Biochemist: A methionine stands out in the loop near this target's C-terminus, offering a flexible, greasy side chain. The target is a bacterial Exodeoxyribonuclease X-like C-terminal domain-containing protein, and the binder is an 80-residue minibinder.

Target: MSSNGSPVTGVIDENLVIIDFGKYEGKTVEQIAELDPVFYDRLASEKENGIFAIRRHRDKTFRLYLNPLSMMDH

Starting binder: SELAEARAIYEQDKGYVEKIERELAEGKLSAEEKQTILDHLKEWRIYAIDMAKDFPPLKAKWDNLVKRMEKAIKKIEASQ

Backbone model:
Amino acid sequence: MSSNGSPVTGVIDENLVIIDFGKYEGKTVEQIAELDPVFYDRLASEKENGIFAIRRHRDKTFRLYLNPLSMMDH
Amino acid sequence: SELAEARAIYEQDKGYVEKIERELAEGKLSAEEKQTILDHLKEWRIYAIDMAKDFPPLKAKWDNLVKRMEKAIKKIEASQ
């Protein structure tokens, strides 16, 4: 989990990134990998397609949210 | 490290700004798409200012993104 290259979160540790959408809202990406590997694989694919983005918040947490620009790219 | 994380977010945001710049140059955005972009750029501008402040080694990079975001905002507002 402390690897140098998550397919979902890149250089950011998956245990630090909380998903901010969907049925697993509030769970870390690391938790999702454990709970639902199929959903995790979809996140990895969607990351490559630019479907979601990561933000660092002032409380020093990271949030994975749907990229508002995805509606422009078909 | 926090700096490496902040640099990764910078690269992500730079890519989004570049995409917005390309979309604006192509002139195919709907009014709804322009409004969505405008709202997010205004939020991203504030975020970028804070990142420049919080990570001095990246200040020049984040400040450059702020200027690019401001330019895109003005372009969209002029087109509405």

How do they meet?

Structural biologist: That methionine is M72. The binder's first two helices lie against its loop, including P68 and L69, and against the target's strands around I54, R55 and R56. All structures and binding changes here are computed, not measured.

Biochemist: What's the verdict on the first round, T to I at binder position 36?

Structural biologist: Neutral, with predicted binding about unchanged. On helix 2, threonine only grazes the target's P68, whereas isoleucine rests against M72. Meanwhile, the binder's D50 stops packing against the target's R58. The starting design remains the current lead.

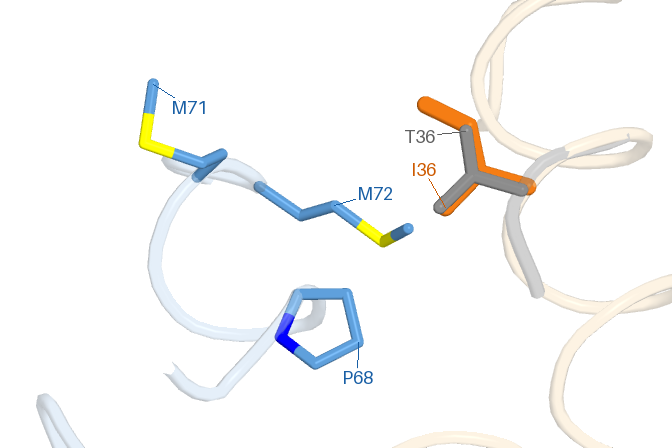
T to I at position 36, with the old side chain gray, the new one orange, and target residues P68, M71 and M72 blue. Each close-up shows one of several predicted models, with close polar atoms joined by dashes; a bond that most other predictions lack is treated as absent in the text.

Biochemist: Does binding get worse or better with K to L at position 19 and E to R at position 33?

Structural biologist: Most likely neither, by the prediction. Leucine gives up K19's packing and salt bridge with the target's D73. On helix 2, R33 forms its own bridge to D73 and a hydrogen bond to the target's L69 backbone, where glutamate only brushed M72. Loss and gain may cancel, and neither edit is kept.

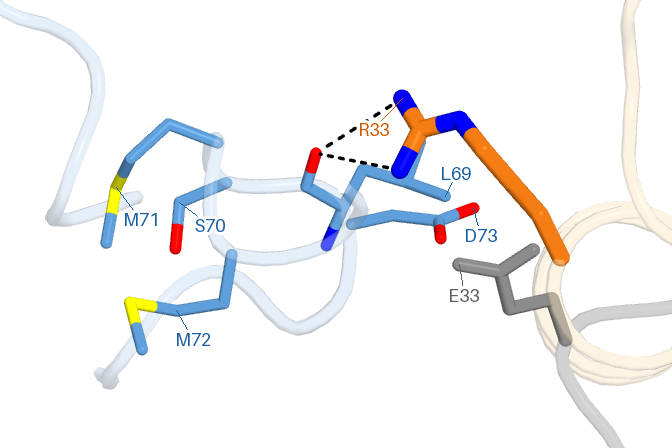
E to R at position 33, with target residues L69, M72 and D73.

Biochemist: Tell me if W to L at position 44 compromises binding.

Structural biologist: No, predicted binding is intact. The helix 2 tryptophan lies against the target's L69, while the smaller leucine scarcely reaches R55 and Y65. The binder's I37 picks up contact with L69, which may compensate. The current lead stays as it is.

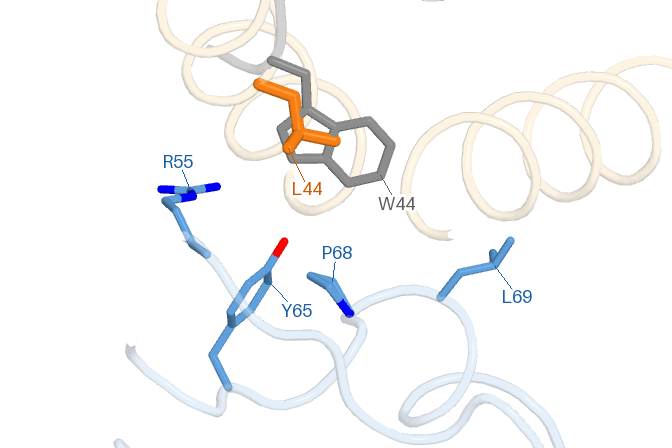
W to L at position 44, with target residues R55, Y65, P68 and L69.

Biochemist: How would you characterise the impact of D to E at position 13 and Y to W at position 16 on the bound state?

Structural biologist: It is predicted to be destabilised. On helix 1, D13 forms a salt bridge with the target's R55, and Y16 sits against its A53, N67 and L69. The variant cannot be placed reliably, so its contacts are unknown. Both side chains grow, making crowding plausible, and both edits are dropped.

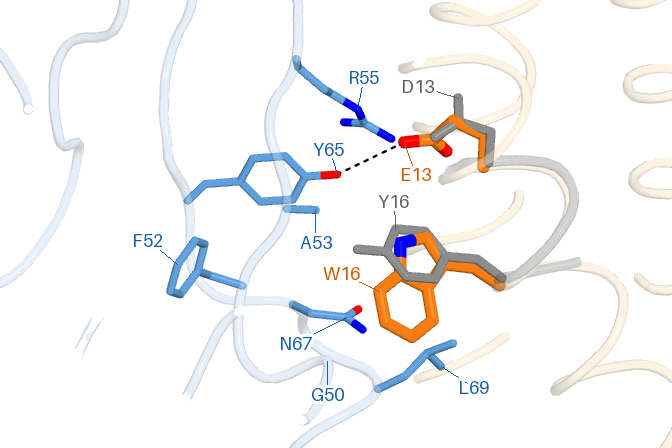
Y to W at position 16 and D to E at position 13, with target residues A53, R55, N67 and L69.

Biochemist: What's the verdict on I to Y at position 37 with F to L at position 55?

Structural biologist: Unfavourable, with weaker predicted binding. In the current lead, I37 on helix 2 meets the target's M72, and the loop residue F55 leans on the target's R56. No dependable arrangement emerges for the variant, so I can't apportion blame. Neither edit stays.

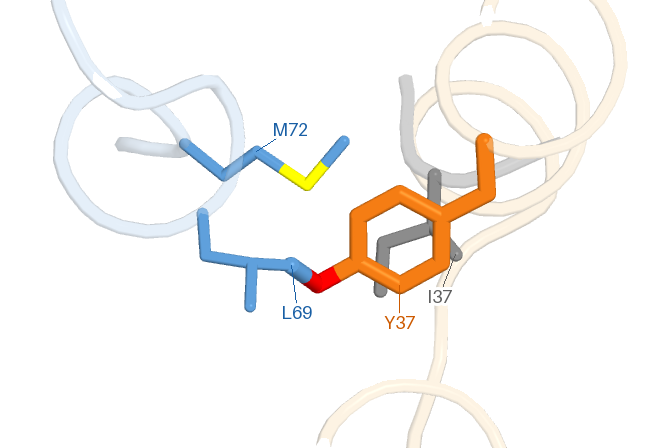
I to Y at position 37, with target residues L69 and M72.

Biochemist: Is binding worse or better with K to L at position 34?

Structural biologist: Most likely neither, as modelled. This helix 2 position makes no lasting target contact with either side chain, which probably explains why losing the charge matters little. K34 stays.

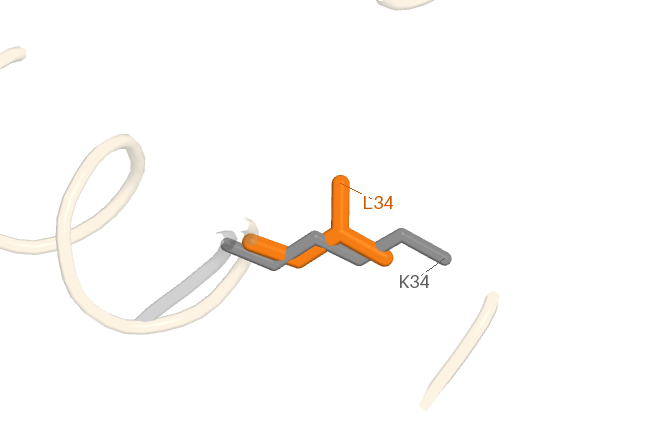
K to L at position 34, with no target residue close enough to be drawn.

Biochemist: Tell me if I to L at position 9 compromises binding.

Structural biologist: It doesn't; it greatly strengthens predicted binding. From helix 1, isoleucine touches the target's I54, but leucine reaches across I12, I54 and F62. The two are the same size, but leucine branches farther from the backbone, which seems to fit this hydrophobic patch better. The binder also engages the target's R56 anew, through packing by M51 and a salt bridge from D54. This becomes the current lead.

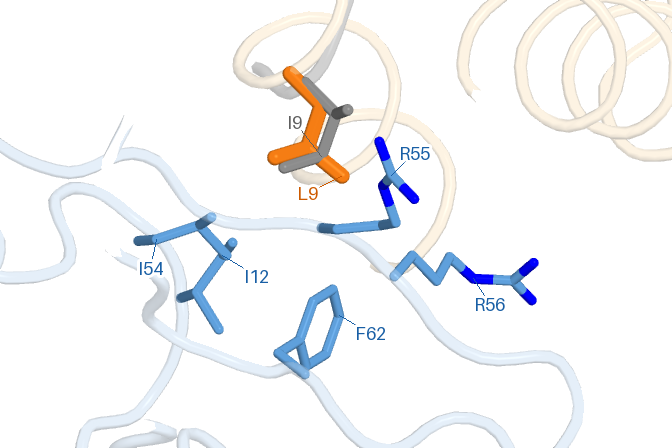
I to L at position 9, with target residues I12, I54, R56 and F62.

Biochemist: How do H to L at position 40 and W to F at position 44 affect the bound state?

Structural biologist: The modelled bound state is destabilised. Leucine retains histidine's contacts with the target's P68 and L69, while the ring at binder position 44 switches from L69 to the target's R55. Less cover for L69, or the loss of histidine's polar ring, could be responsible. Both helix 2 edits are set aside.

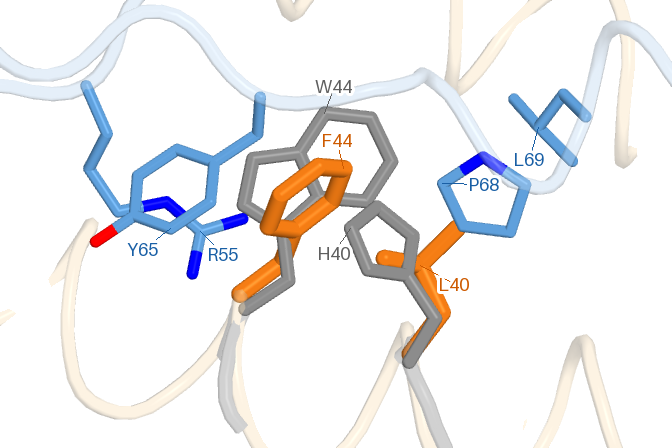
H to L at position 40 and W to F at position 44, with target residues R55, Y65, P68 and L69.

Biochemist: What's the verdict on L to W at position 9?

Structural biologist: Very unfavourable, with far weaker predicted binding. Leucine nestles among the target's I12, I54 and F62, whereas the tryptophan variant has no trustworthy placement. The indole is probably too bulky for that space. L9 stays.

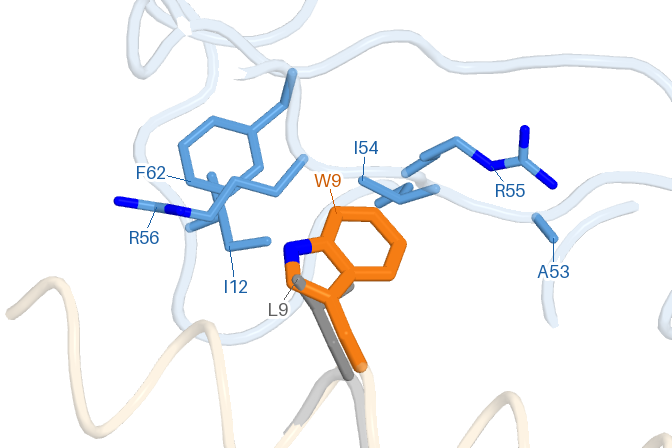
L to W at position 9, laid onto the earlier design's pose, with target residues I12, I54 and F62.

Biochemist: Can you tell me whether binding gets worse or better with I to F at position 37?

Structural biologist: Much worse, the prediction says. Phenylalanine keeps isoleucine's contact with the target's M72 and adds L69, but the binder's Y16 loses a hydrogen bond to the target's F52 backbone. The ring may nudge the partners out of alignment, which would also fit the earlier round with tyrosine here. I37 stays.

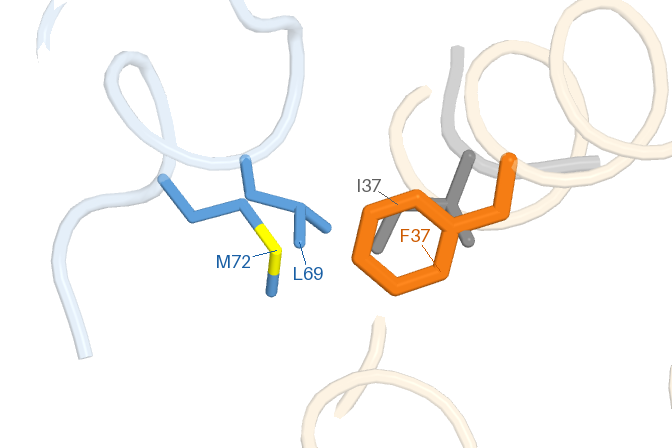
I to F at position 37, with target residues L69 and M72.

Biochemist: Tell me if Y to H at position 16 with E to L at position 23 compromises binding.

Structural biologist: It doesn't; the pair strengthens computed binding. Histidine keeps the target's N67 and L69 but gives up A53 and the F52 hydrogen bond. Farther along helix 1, leucine settles against the target's M72, where glutamate only skimmed M72 and D73. The binder's W44 also gains the target's P68. Leucine plausibly suits a methionine beside an aspartate better than a negative charge does, though neither edit is isolated. Both enter the current lead.

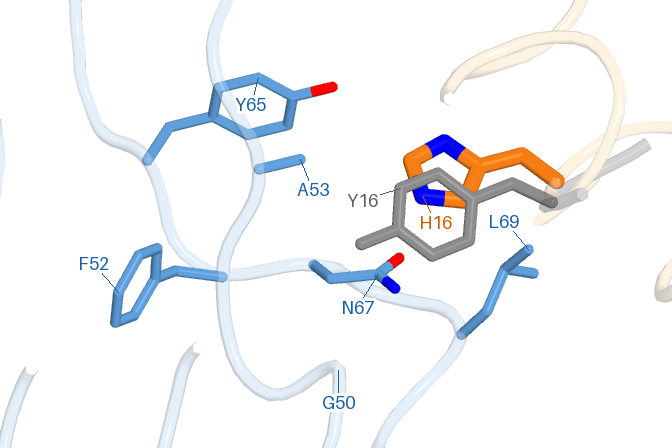
Y to H at position 16, with target residues F52, A53, N67 and L69.

Biochemist: How would you characterise the impact of I to V at position 37?

Structural biologist: The predicted bound state is essentially unaltered. Isoleucine now touches the target's L69 and M72; valine keeps only M72, while the binder's E33 gains the target's H74. This position seems to tolerate trimming better than an aromatic ring. The current lead keeps I37.

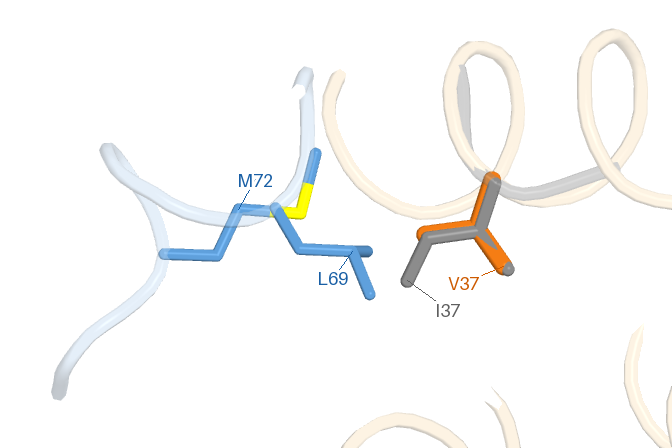
I to V at position 37, with target residues L69 and M72.

Biochemist: What's the verdict on H to F at position 16 with T to F at position 36?

Structural biologist: Unfavourable: binding is expected to weaken. Both phenylalanines keep the old contacts, with F16 adding the target's A53 and F36 its P68. However, the binder's K19 loses its hydrogen bond to the target's L69 backbone. Extra bulk may displace that loop, and neither edit is kept.

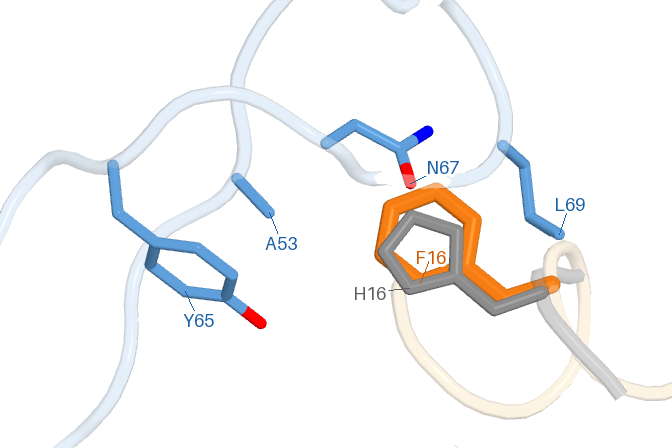
H to F at position 16, with target residues A53, N67 and L69.

Biochemist: Is binding worse or better with E to K at position 5 and W to L at position 44?

Structural biologist: Better, most likely, according to the prediction. On helix 1, lysine lies against the target's I12 and F62, as glutamate does. L44 gives up the target's P68 and L69 and just brushes Y65, while the binder's H40 gains Y65 and L69. The binder's R22 also forms a salt bridge with the target's D73, though its E2 loses the target's K60 and its Y47 loses a hydrogen bond to the target's R56 backbone. L44 alone is neutral in an earlier design, which hints at K5, but the surroundings have since changed. Both join the current lead.

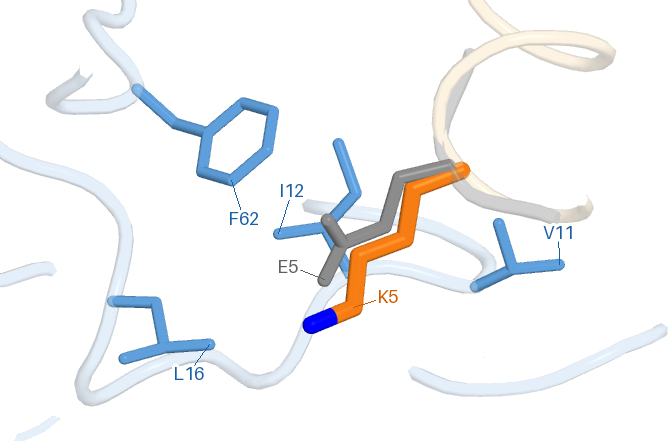
E to K at position 5, with target residues V11, I12, L16 and F62.

Biochemist: Tell me if H to Y at position 16 with L to P at position 29 compromises binding.

Structural biologist: Yes, predicted binding is severely compromised. Tyrosine touches the target's N67 as well as L69, and proline loses leucine's faint contact with its H74. The binder's Y47 regains the target's R56, but the target's loop loses the hydrogen bond from K19, the salt bridge from R22 and packing from T36. The larger ring, or proline stiffening the binder's loop, might explain that. Both edits are dropped.

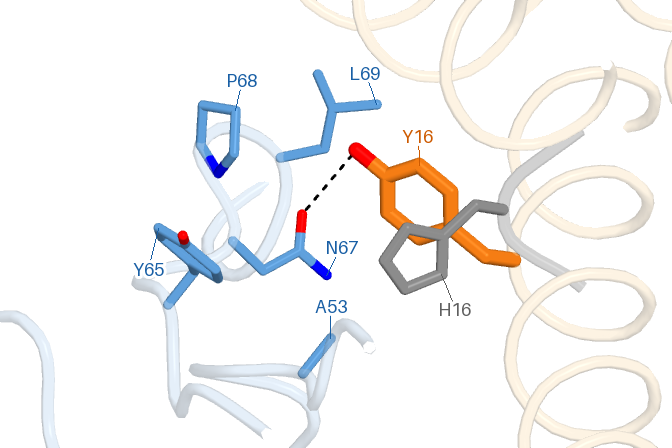
H to Y at position 16, with target residues N67, P68 and L69.

Biochemist: What do L to I at position 9 and L to Q at position 23 do to the bound state?

Structural biologist: It is strongly destabilised in the prediction. Isoleucine keeps the target's I12 and F62 but loses I54, and polar glutamine hardly reaches M72. The binder's R22 and I46 also let go of the target's D73 and R58, respectively. The earlier comparison at position 9 suggests isoleucine contributes, but glutamine's share is unknown. The current lead stands.

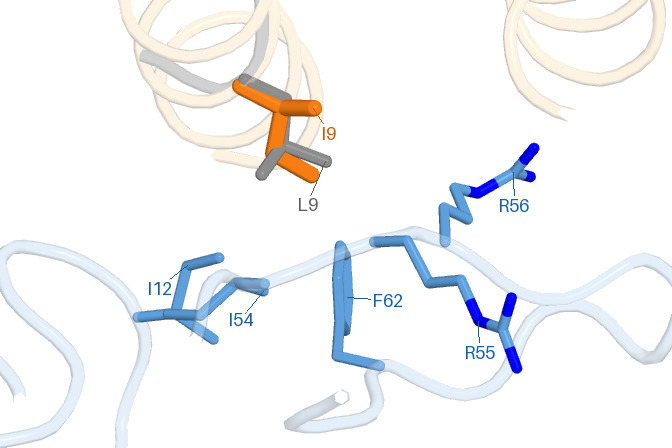
L to I at position 9, with target residues I12, I54 and F62.

Biochemist: Which design comes out best overall?

Structural biologist: The one carrying K5, L9, H16, L23 and L44. Its interface is confidently modelled, and its predicted binding is far better than the start's.

Its sequence: SELAKARALYEQDKGHVEKIERLLAEGKLSAEEKQTILDHLKELRIYAIDMAKDFPPLKAKWDNLVKRMEKAIKKIEASQ

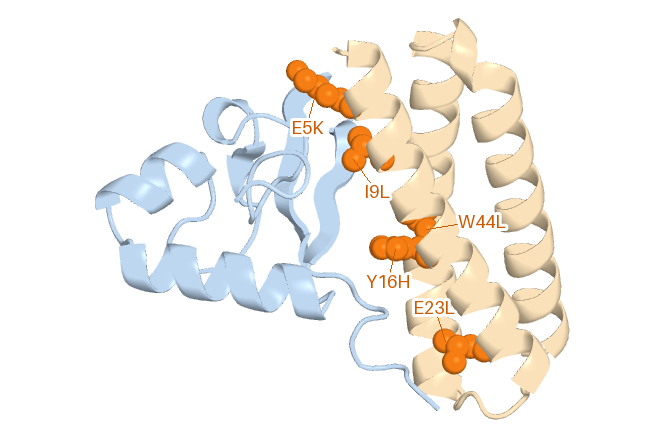
The whole final complex, with the target pale blue, the binder pale orange, and side chains that differ from the start as orange spheres.

Biochemist: So what does this target want from a binder?

Structural biologist: The predictions most clearly favour leucine at binder position 9, against the target's I12, I54 and F62. Around the target's M72 they favour modest aliphatic side chains: isoleucine or valine at 37 and, on evidence from paired edits only, leucine at 23. The target's L69 is covered by the binder's H16, K19, I20 and H40, although the preference for those histidines also rests on paired edits.

The favoured design complements the target's charges too. Its K19 and R22 meet the target's D73, while its E43, D50 and D54 pair with the target's R55, R58 and R56, respectively.

The predictions disfavour tryptophan or isoleucine at 9, aromatic rings at 37 and, less certainly, rings larger than histidine at 16. They favour side chains that fit the hydrophobic patches while leaving nearby hydrogen bonds and salt bridges in place.